# Tuning a minibinder against the copper chaperone CopZ

The target, CopZ from an unclassified Candidatus Accumulibacter: MEKLLINVSGMSCQGCVRSVTAALTAVAGVAQVEVSLPSGQAAIRCDPSLVSVARLTEAIEAAGFEARPAV

The starting design, a 93-residue minibinder: GYNADFDSDAATVDAMEEMLRELERLGLKRAPPSVVEKWARKFGADEEEVTVEKILEEIREMVENYRKNGTKLSKKMARAAYEILLDLLAAAQ

Here is the predicted structure of the unmutated complex.
């Protein structure tokens, strides 16, 4: 399991947080998702053989938000 | 170049803020079932936990984050919030 951090733009309320969480959780190989509204970050634990940063950012963008991998 | 997207967001936020004030003045206690379903679907909530107070609180949070922190709005979420406020106003009258 690997831990990835993604910066998410456009999260402005708890409903946004729930929507991003649901989009990431639906990606195969994602085990845990933690989304923080103040920081605008999503922390994802996932199987690196099934999940890429690109797949995660695509899921976030499909949900209506902007995503950039953290440093 | 003028940023038309930014002006659209500002107008949307202004309208939502006005609708929030009016709904608080009117004191609507119950959301129609159709609004509860829409909110739960669009904002990832459990229908059993949806109340007018929670809806208004979260939309107010959206407005405050835009104004205070410069948080860019998701156009999808902002449009959904705007439509929910219109539905609630219609129910309150």
């Amino acid at each position: 399991m690997e831990k990835l951090l993604i910066n998410v733009s456009g999260m402005s309320c708890q409903g946004c947080v729930r929507s991003v969480t649901a989009a990431l959780t639906a990606v195969a190989g994602v085990a845990q998702v933690e989304v923080s509204l103040p920081s605008g970050q999503a922390a994802i634990r996932c199987d690196p053989s099934l999940v890429s940063v690109a797949r995660l950012t695509e899921a976030i963008e499909a949900a209506g938000f902007e995503a950039r991998p953290a440093v | 170049g003028y940023n038309a997207d930014f002006d659209s967001d500002a107008a949307t936020v202004d309208a939502m803020e006005e609708m929030l004030r009016e709904l608080e003045r009117l004191g609507l206690k119950r959301a129609p079932p159709s609004v509860v379903e829409k909110w739960a679907r669009k904002f990832g909530a459990d229908e059993e936990e949806v109340t007018v107070e929670k809806i208004l609180e979260e939309i107010r949070e959206m407005v405050e984050n835009y104004r205070k922190n410069g948080t860019k709005l998701s156009k999808k979420m902002a449009r959904a919030a705007y439509e929910i406020l219109l539905d609630l106003l219609a129910a309150a009258q």

The site on CopZ spans a loop carrying Ser12 and Cys13, the following helix with Gln14, Gly15, Cys16, Arg18 and Ser19, and a neighboring patch around Gly64, Phe65 and Glu66. The binder meets it with helices 2, 3 and 4 and their connecting loops. Every structure here is a model, and every verdict on binding is a prediction from a modeled interface rather than a measurement.

Each round makes one mutation in the current lead, meaning the best design so far.

## Round 1: G44A

Predicted binding by the G44A variant far surpasses that of the starting design, making it the current lead. Binder Gly44, in the loop after helix 2, hydrogen-bonds to target Arg18 through its backbone. Alanine keeps that bond and also rests against the arginine, although a backbone hydrogen bond between binder Met62 and target Ser12 is lost. The added methyl group probably fills a small gap and may also stiffen the loop.

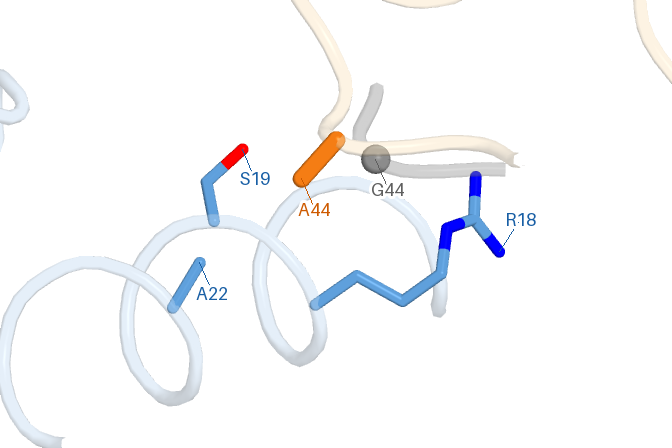
G44A, with the old residue in gray, the new side chain in orange, and target Arg18, Ser19 and Ala22 in blue. Dashes in these pictures mark polar contacts in a single prediction; the text counts only contacts that most of the models share.

## Round 2: S74Q

The computed outcome for S74Q is a large loss against the current lead. Binder Ser74, a loop residue, bonds to the backbone of target Gly64 and lies against target Phe65. Glutamine preserves both contacts, but binder Lys42, Lys72 and Lys76 lose their polar links to target Ser19, Glu66 and Ala62, respectively. The longer side chain may nudge the binder out of position.

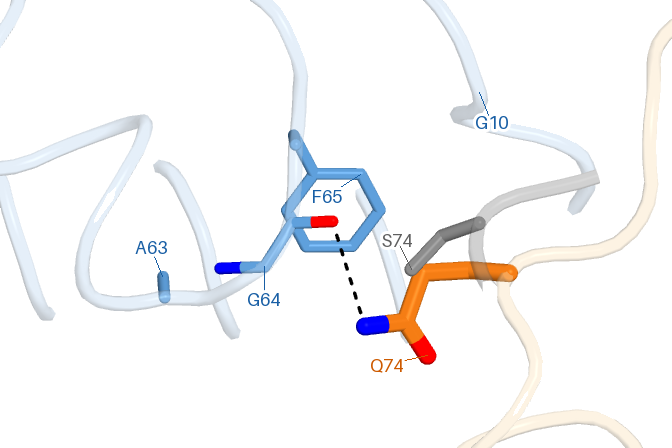
S74Q beside target Gly10, Ala63, Gly64 and Phe65.

## Round 3: E58D

The E58D variant is expected to bind far less tightly than the current lead. From helix 3, binder Glu58 forms a salt bridge with target Arg18 and a hydrogen bond to the backbone of target Gly15. Aspartate, a methylene shorter, keeps only the salt bridge, and binder Ala44 loses its bond to the same arginine. Reach appears to matter here, since the charge is unchanged.

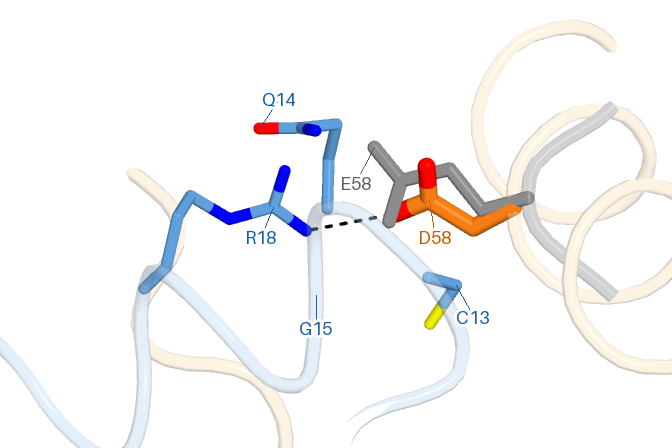
E58D with target Cys13, Gln14, Gly15 and Arg18.

## Round 4: S74T

With S74T in place, the modeled binder greatly underperforms the current lead. Threonine still touches target Phe65 but, despite its hydroxyl, loses the bond to target Gly64. The lysine links lost in round 2 disappear again, while binder Met62 regains its bond to target Ser12. Branching so close to the backbone may misalign the hydroxyl.

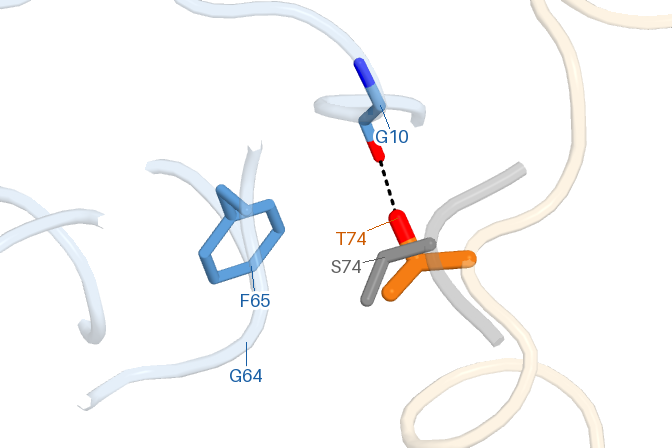
S74T near target Gly10, Gly64 and Phe65.

## Round 5: S74V

Calculations indicate that S74V strongly disfavors complex formation relative to the current lead. Valine nestles against target Gly10, Gly64 and Phe65, but the hydrogen bond is gone. Binder Thr71 gains contact with target Gly10, while binder Lys76 comes away from target Gly64. Together, these substitutions suggest that the position suits a side chain that is both small and polar.

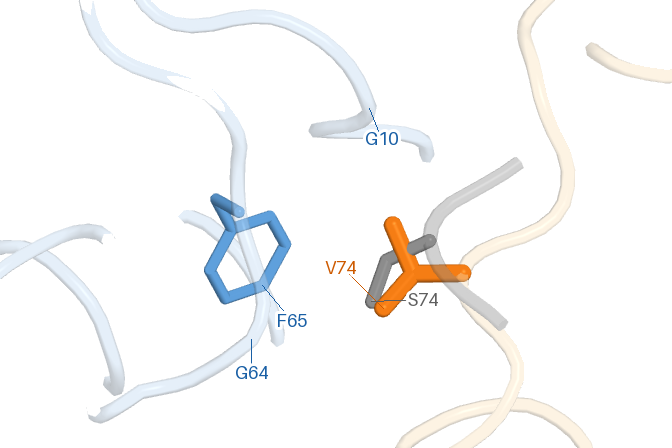
S74V alongside target Gly10, Gly64 and Phe65.

## Round 6: M77Q

Predicted binding by the M77Q variant trails far behind that of the current lead. Binder Met77, on helix 4, sits against target Cys16 and Phe65. Glutamine retains those contacts and adds a hydrogen bond to target Ser19. That bond probably cannot repay the cost of stripping water from an amide in a hydrophobic spot.

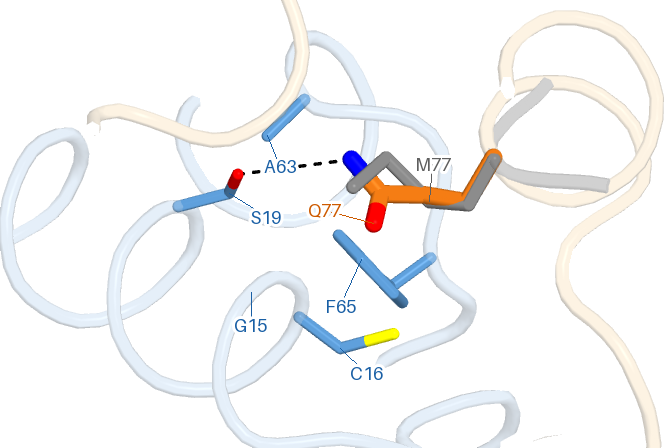
M77Q among target Gly15, Cys16, Ser19, Ala63 and Phe65.

## Round 7: V36I

Set against the current lead, the computed outcome for V36I is a wash. Neither valine nor isoleucine at this helix 2 position makes lasting contact with CopZ, which may be why the extra carbon matters so little. The binder keeps Val36.

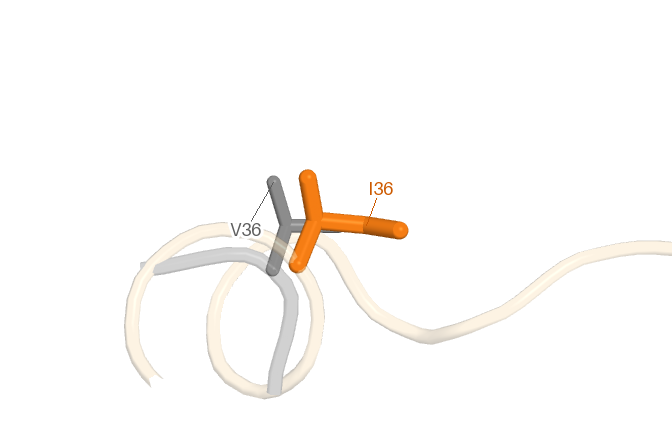
V36I, with no target residue near enough to draw.

## Round 8: K76Q

The K76Q variant is expected to bind about as tightly as the current lead and is not carried forward. Binder Lys76, on helix 4, bonds to the backbone of target Ala62 and touches target Ala63 and Gly64. Glutamine keeps only the Gly64 contact, while binder Met62 recovers its bond to target Ser12. Either these changes offset each other or they contribute little.

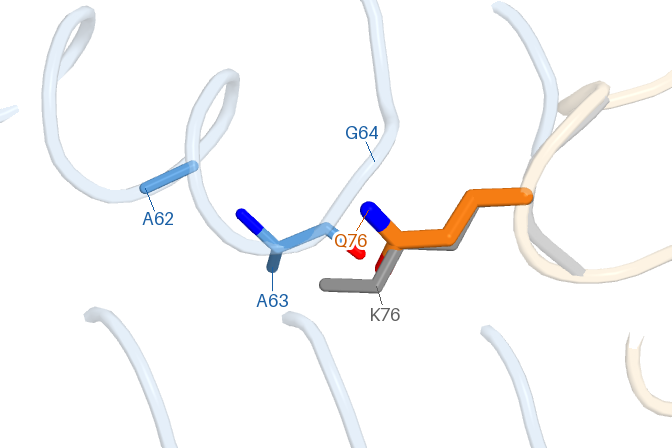
K76Q beside target Ala62, Ala63 and Gly64.

## Round 9: A45Y

With A45Y in place, the binder is predicted to fall far short of the current lead. The binder's loop residue Ala45 only grazes target Arg18, whereas tyrosine lies against it. Aromatic rings often pair well with arginine, so the contacts do not explain the loss. One possibility is that the bulky ring strains the loop.

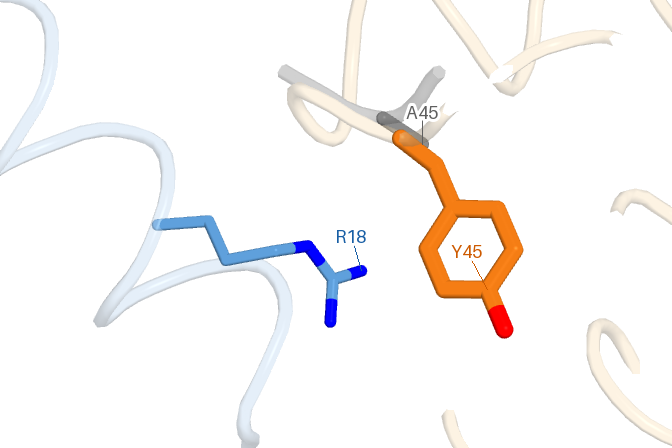
A45Y next to target Arg18.

## Round 10: S34A

Calculations indicate that S34A is neutral toward complex formation, so the current lead stands. This position on binder helix 2 has no persistent target contact before or after the mutation, and its hydroxyl seems dispensable.

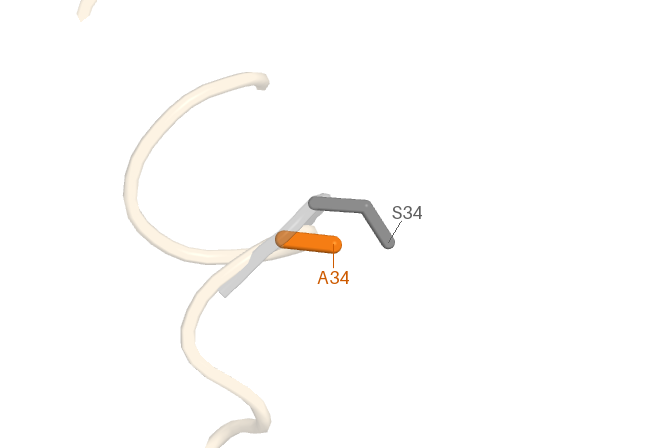
S34A, with no target residue within drawing range.

## Round 11: F43L

Modeled binding by the F43L variant falls far below that of the current lead. Binder Phe43, on helix 2, covers target Cys13 and Gly15 while its backbone bonds to target Arg18. Leucine holds the latter contacts but no longer reaches Cys13. Glycine leaves the target's backbone exposed, and a broad, flat ring plausibly spans this surface better.

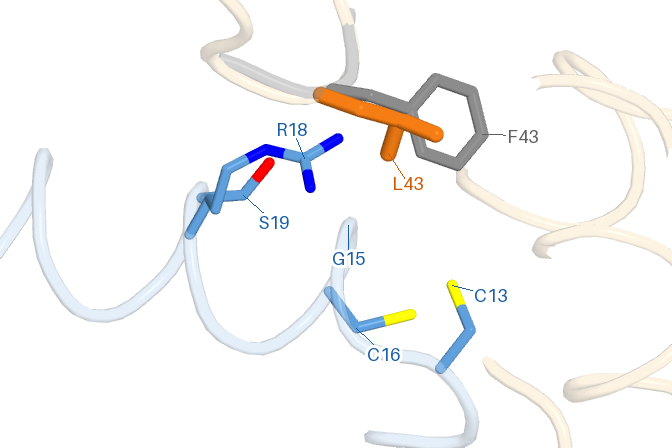
F43L with target Cys13, Gly15, Cys16, Arg18 and Ser19.

## Round 12: E61F

The predicted outcome for E61F is a heavy loss relative to the current lead. Binder Glu61, on helix 3, rests on target Cys13 and hydrogen-bonds to the backbone of target Gln14. Phenylalanine keeps the cysteine contact and reaches target Leu37, but cannot make the bond. The added hydrophobic contact seems a poor trade for that polar anchor.

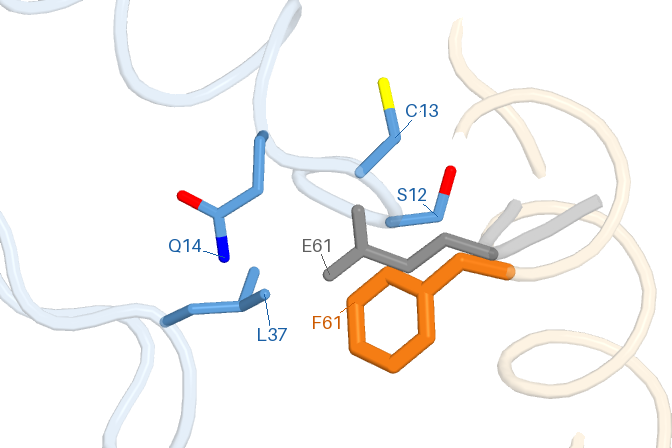
E61F near target Ser12, Cys13, Gln14 and Leu37.

## Round 13: A44D

The A44D variant is expected to bind less tightly than the current lead. Aspartate keeps alanine's contacts with target Arg18 and also touches target Ser19, which loses its bond to binder Lys42. No salt bridge forms with the arginine, so the carboxylate may give up water without gaining a good partner. The binder keeps Ala44.

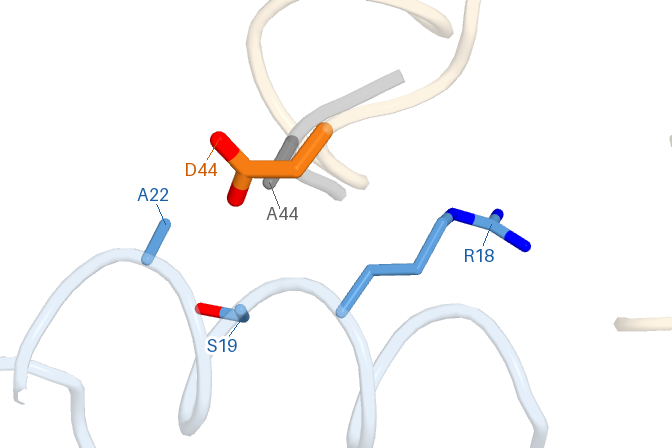
A44D beside target Arg18, Ser19 and Ala22.

## Round 14: K42I

With K42I in place, the binder is predicted to outperform the current lead, and it takes over that role. Binder Lys42, on helix 2, bonds through its backbone to target Ser19, which isoleucine merely brushes. Binder Lys76 also loses its bond to target Ala62. These contacts do not account for the gain, though they suggest that neither bond is essential.

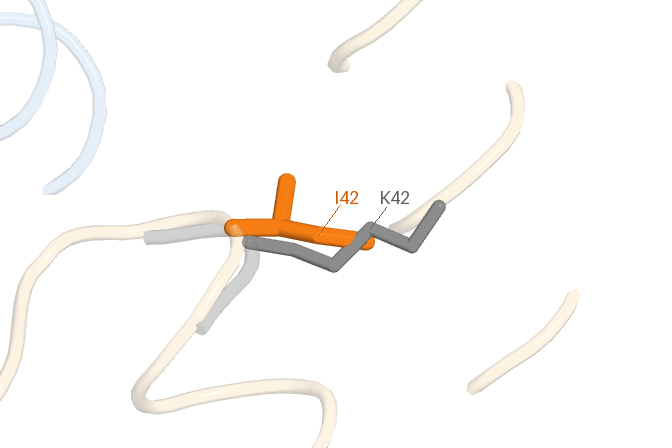
K42I, with no target residue close enough to appear.

## Round 15: A31P

Calculations indicate that A31P leaves complex formation about as favorable as in the current lead. Neither residue engages CopZ consistently from this binder loop. Proline's rigid backbone appears to be tolerated without benefit, and the binder retains Ala31.

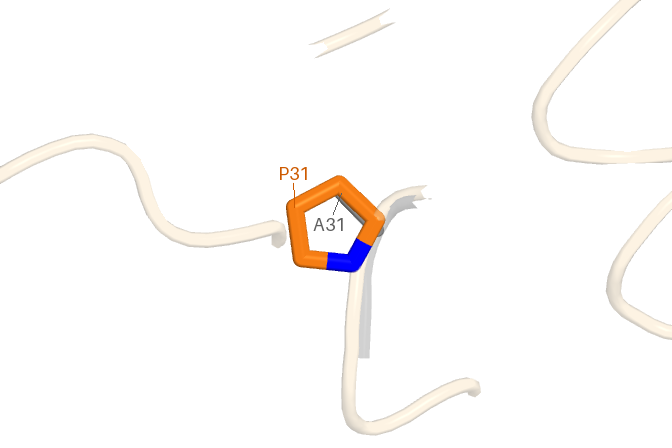
A31P, with no target residue near enough to show.

## Round 16: F43L alongside Ile42

Predicted binding by the F43L variant, now built on the design carrying K42I, trails the current lead by a wide margin. Leucine again keeps its contacts with target Gly15 and Arg18 but loses target Cys13. This time binder Glu58 also loses its bond to target Gly15, and binder Ser74 loses a backbone hydrogen bond that the current lead makes with target Gly10. The repeat strengthens the case for the aromatic ring.

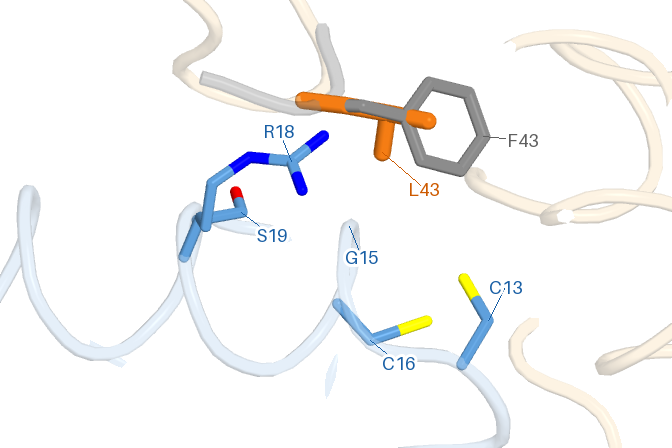
F43L among target Cys13, Gly15, Cys16, Arg18 and Ser19.

## The resulting design

The best design carries G44A and K42I. Its interface is modeled with confidence, and its predicted binding is far better than that of the starting design.

Its sequence: GYNADFDSDAATVDAMEEMLRELERLGLKRAPPSVVEKWARIFAADEEEVTVEKILEEIREMVENYRKNGTKLSKKMARAAYEILLDLLAAAQ

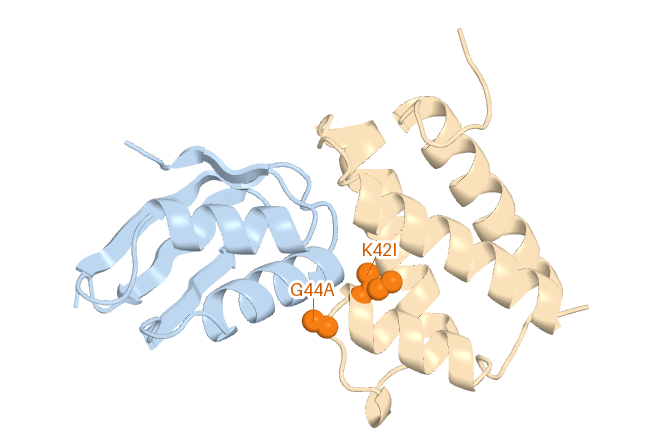
The whole complex, with CopZ in pale blue, the binder in pale orange, and the side chains from G44A and K42I as orange spheres.

## What CopZ wants from a binder

The predictions favor hydrophobic cover for the target's cysteines: the ring of binder Phe43 over target Cys13 and Gly15, and binder Met77 against target Cys16 and Phe65. Around these they favor closely fitted polar groups. Binder Glu58 has the length to reach both target Arg18 and the Gly15 backbone, binder Glu61 bonds to the backbone of target Gln14, and the small binder Ser74 fits beside target Gly10, Gly64 and Phe65. Binder Met62, Asn65 and Thr71 gather around target Ser12, and binder Lys72 pairs with target Glu66, although no mutation tests those positions directly.

On the binder, the models prefer alanine to glycine or aspartate at position 44 and, for unclear reasons, isoleucine to lysine at position 42. They disfavor enlarging Ser74, shortening Glu58, replacing Phe43 with leucine or Met77 with glutamine, and placing bulky aromatics at positions 45 or 61. The mutations tried away from the interface change little. An added contact alone is a poor guide, since several variants gain one and still lose predicted affinity.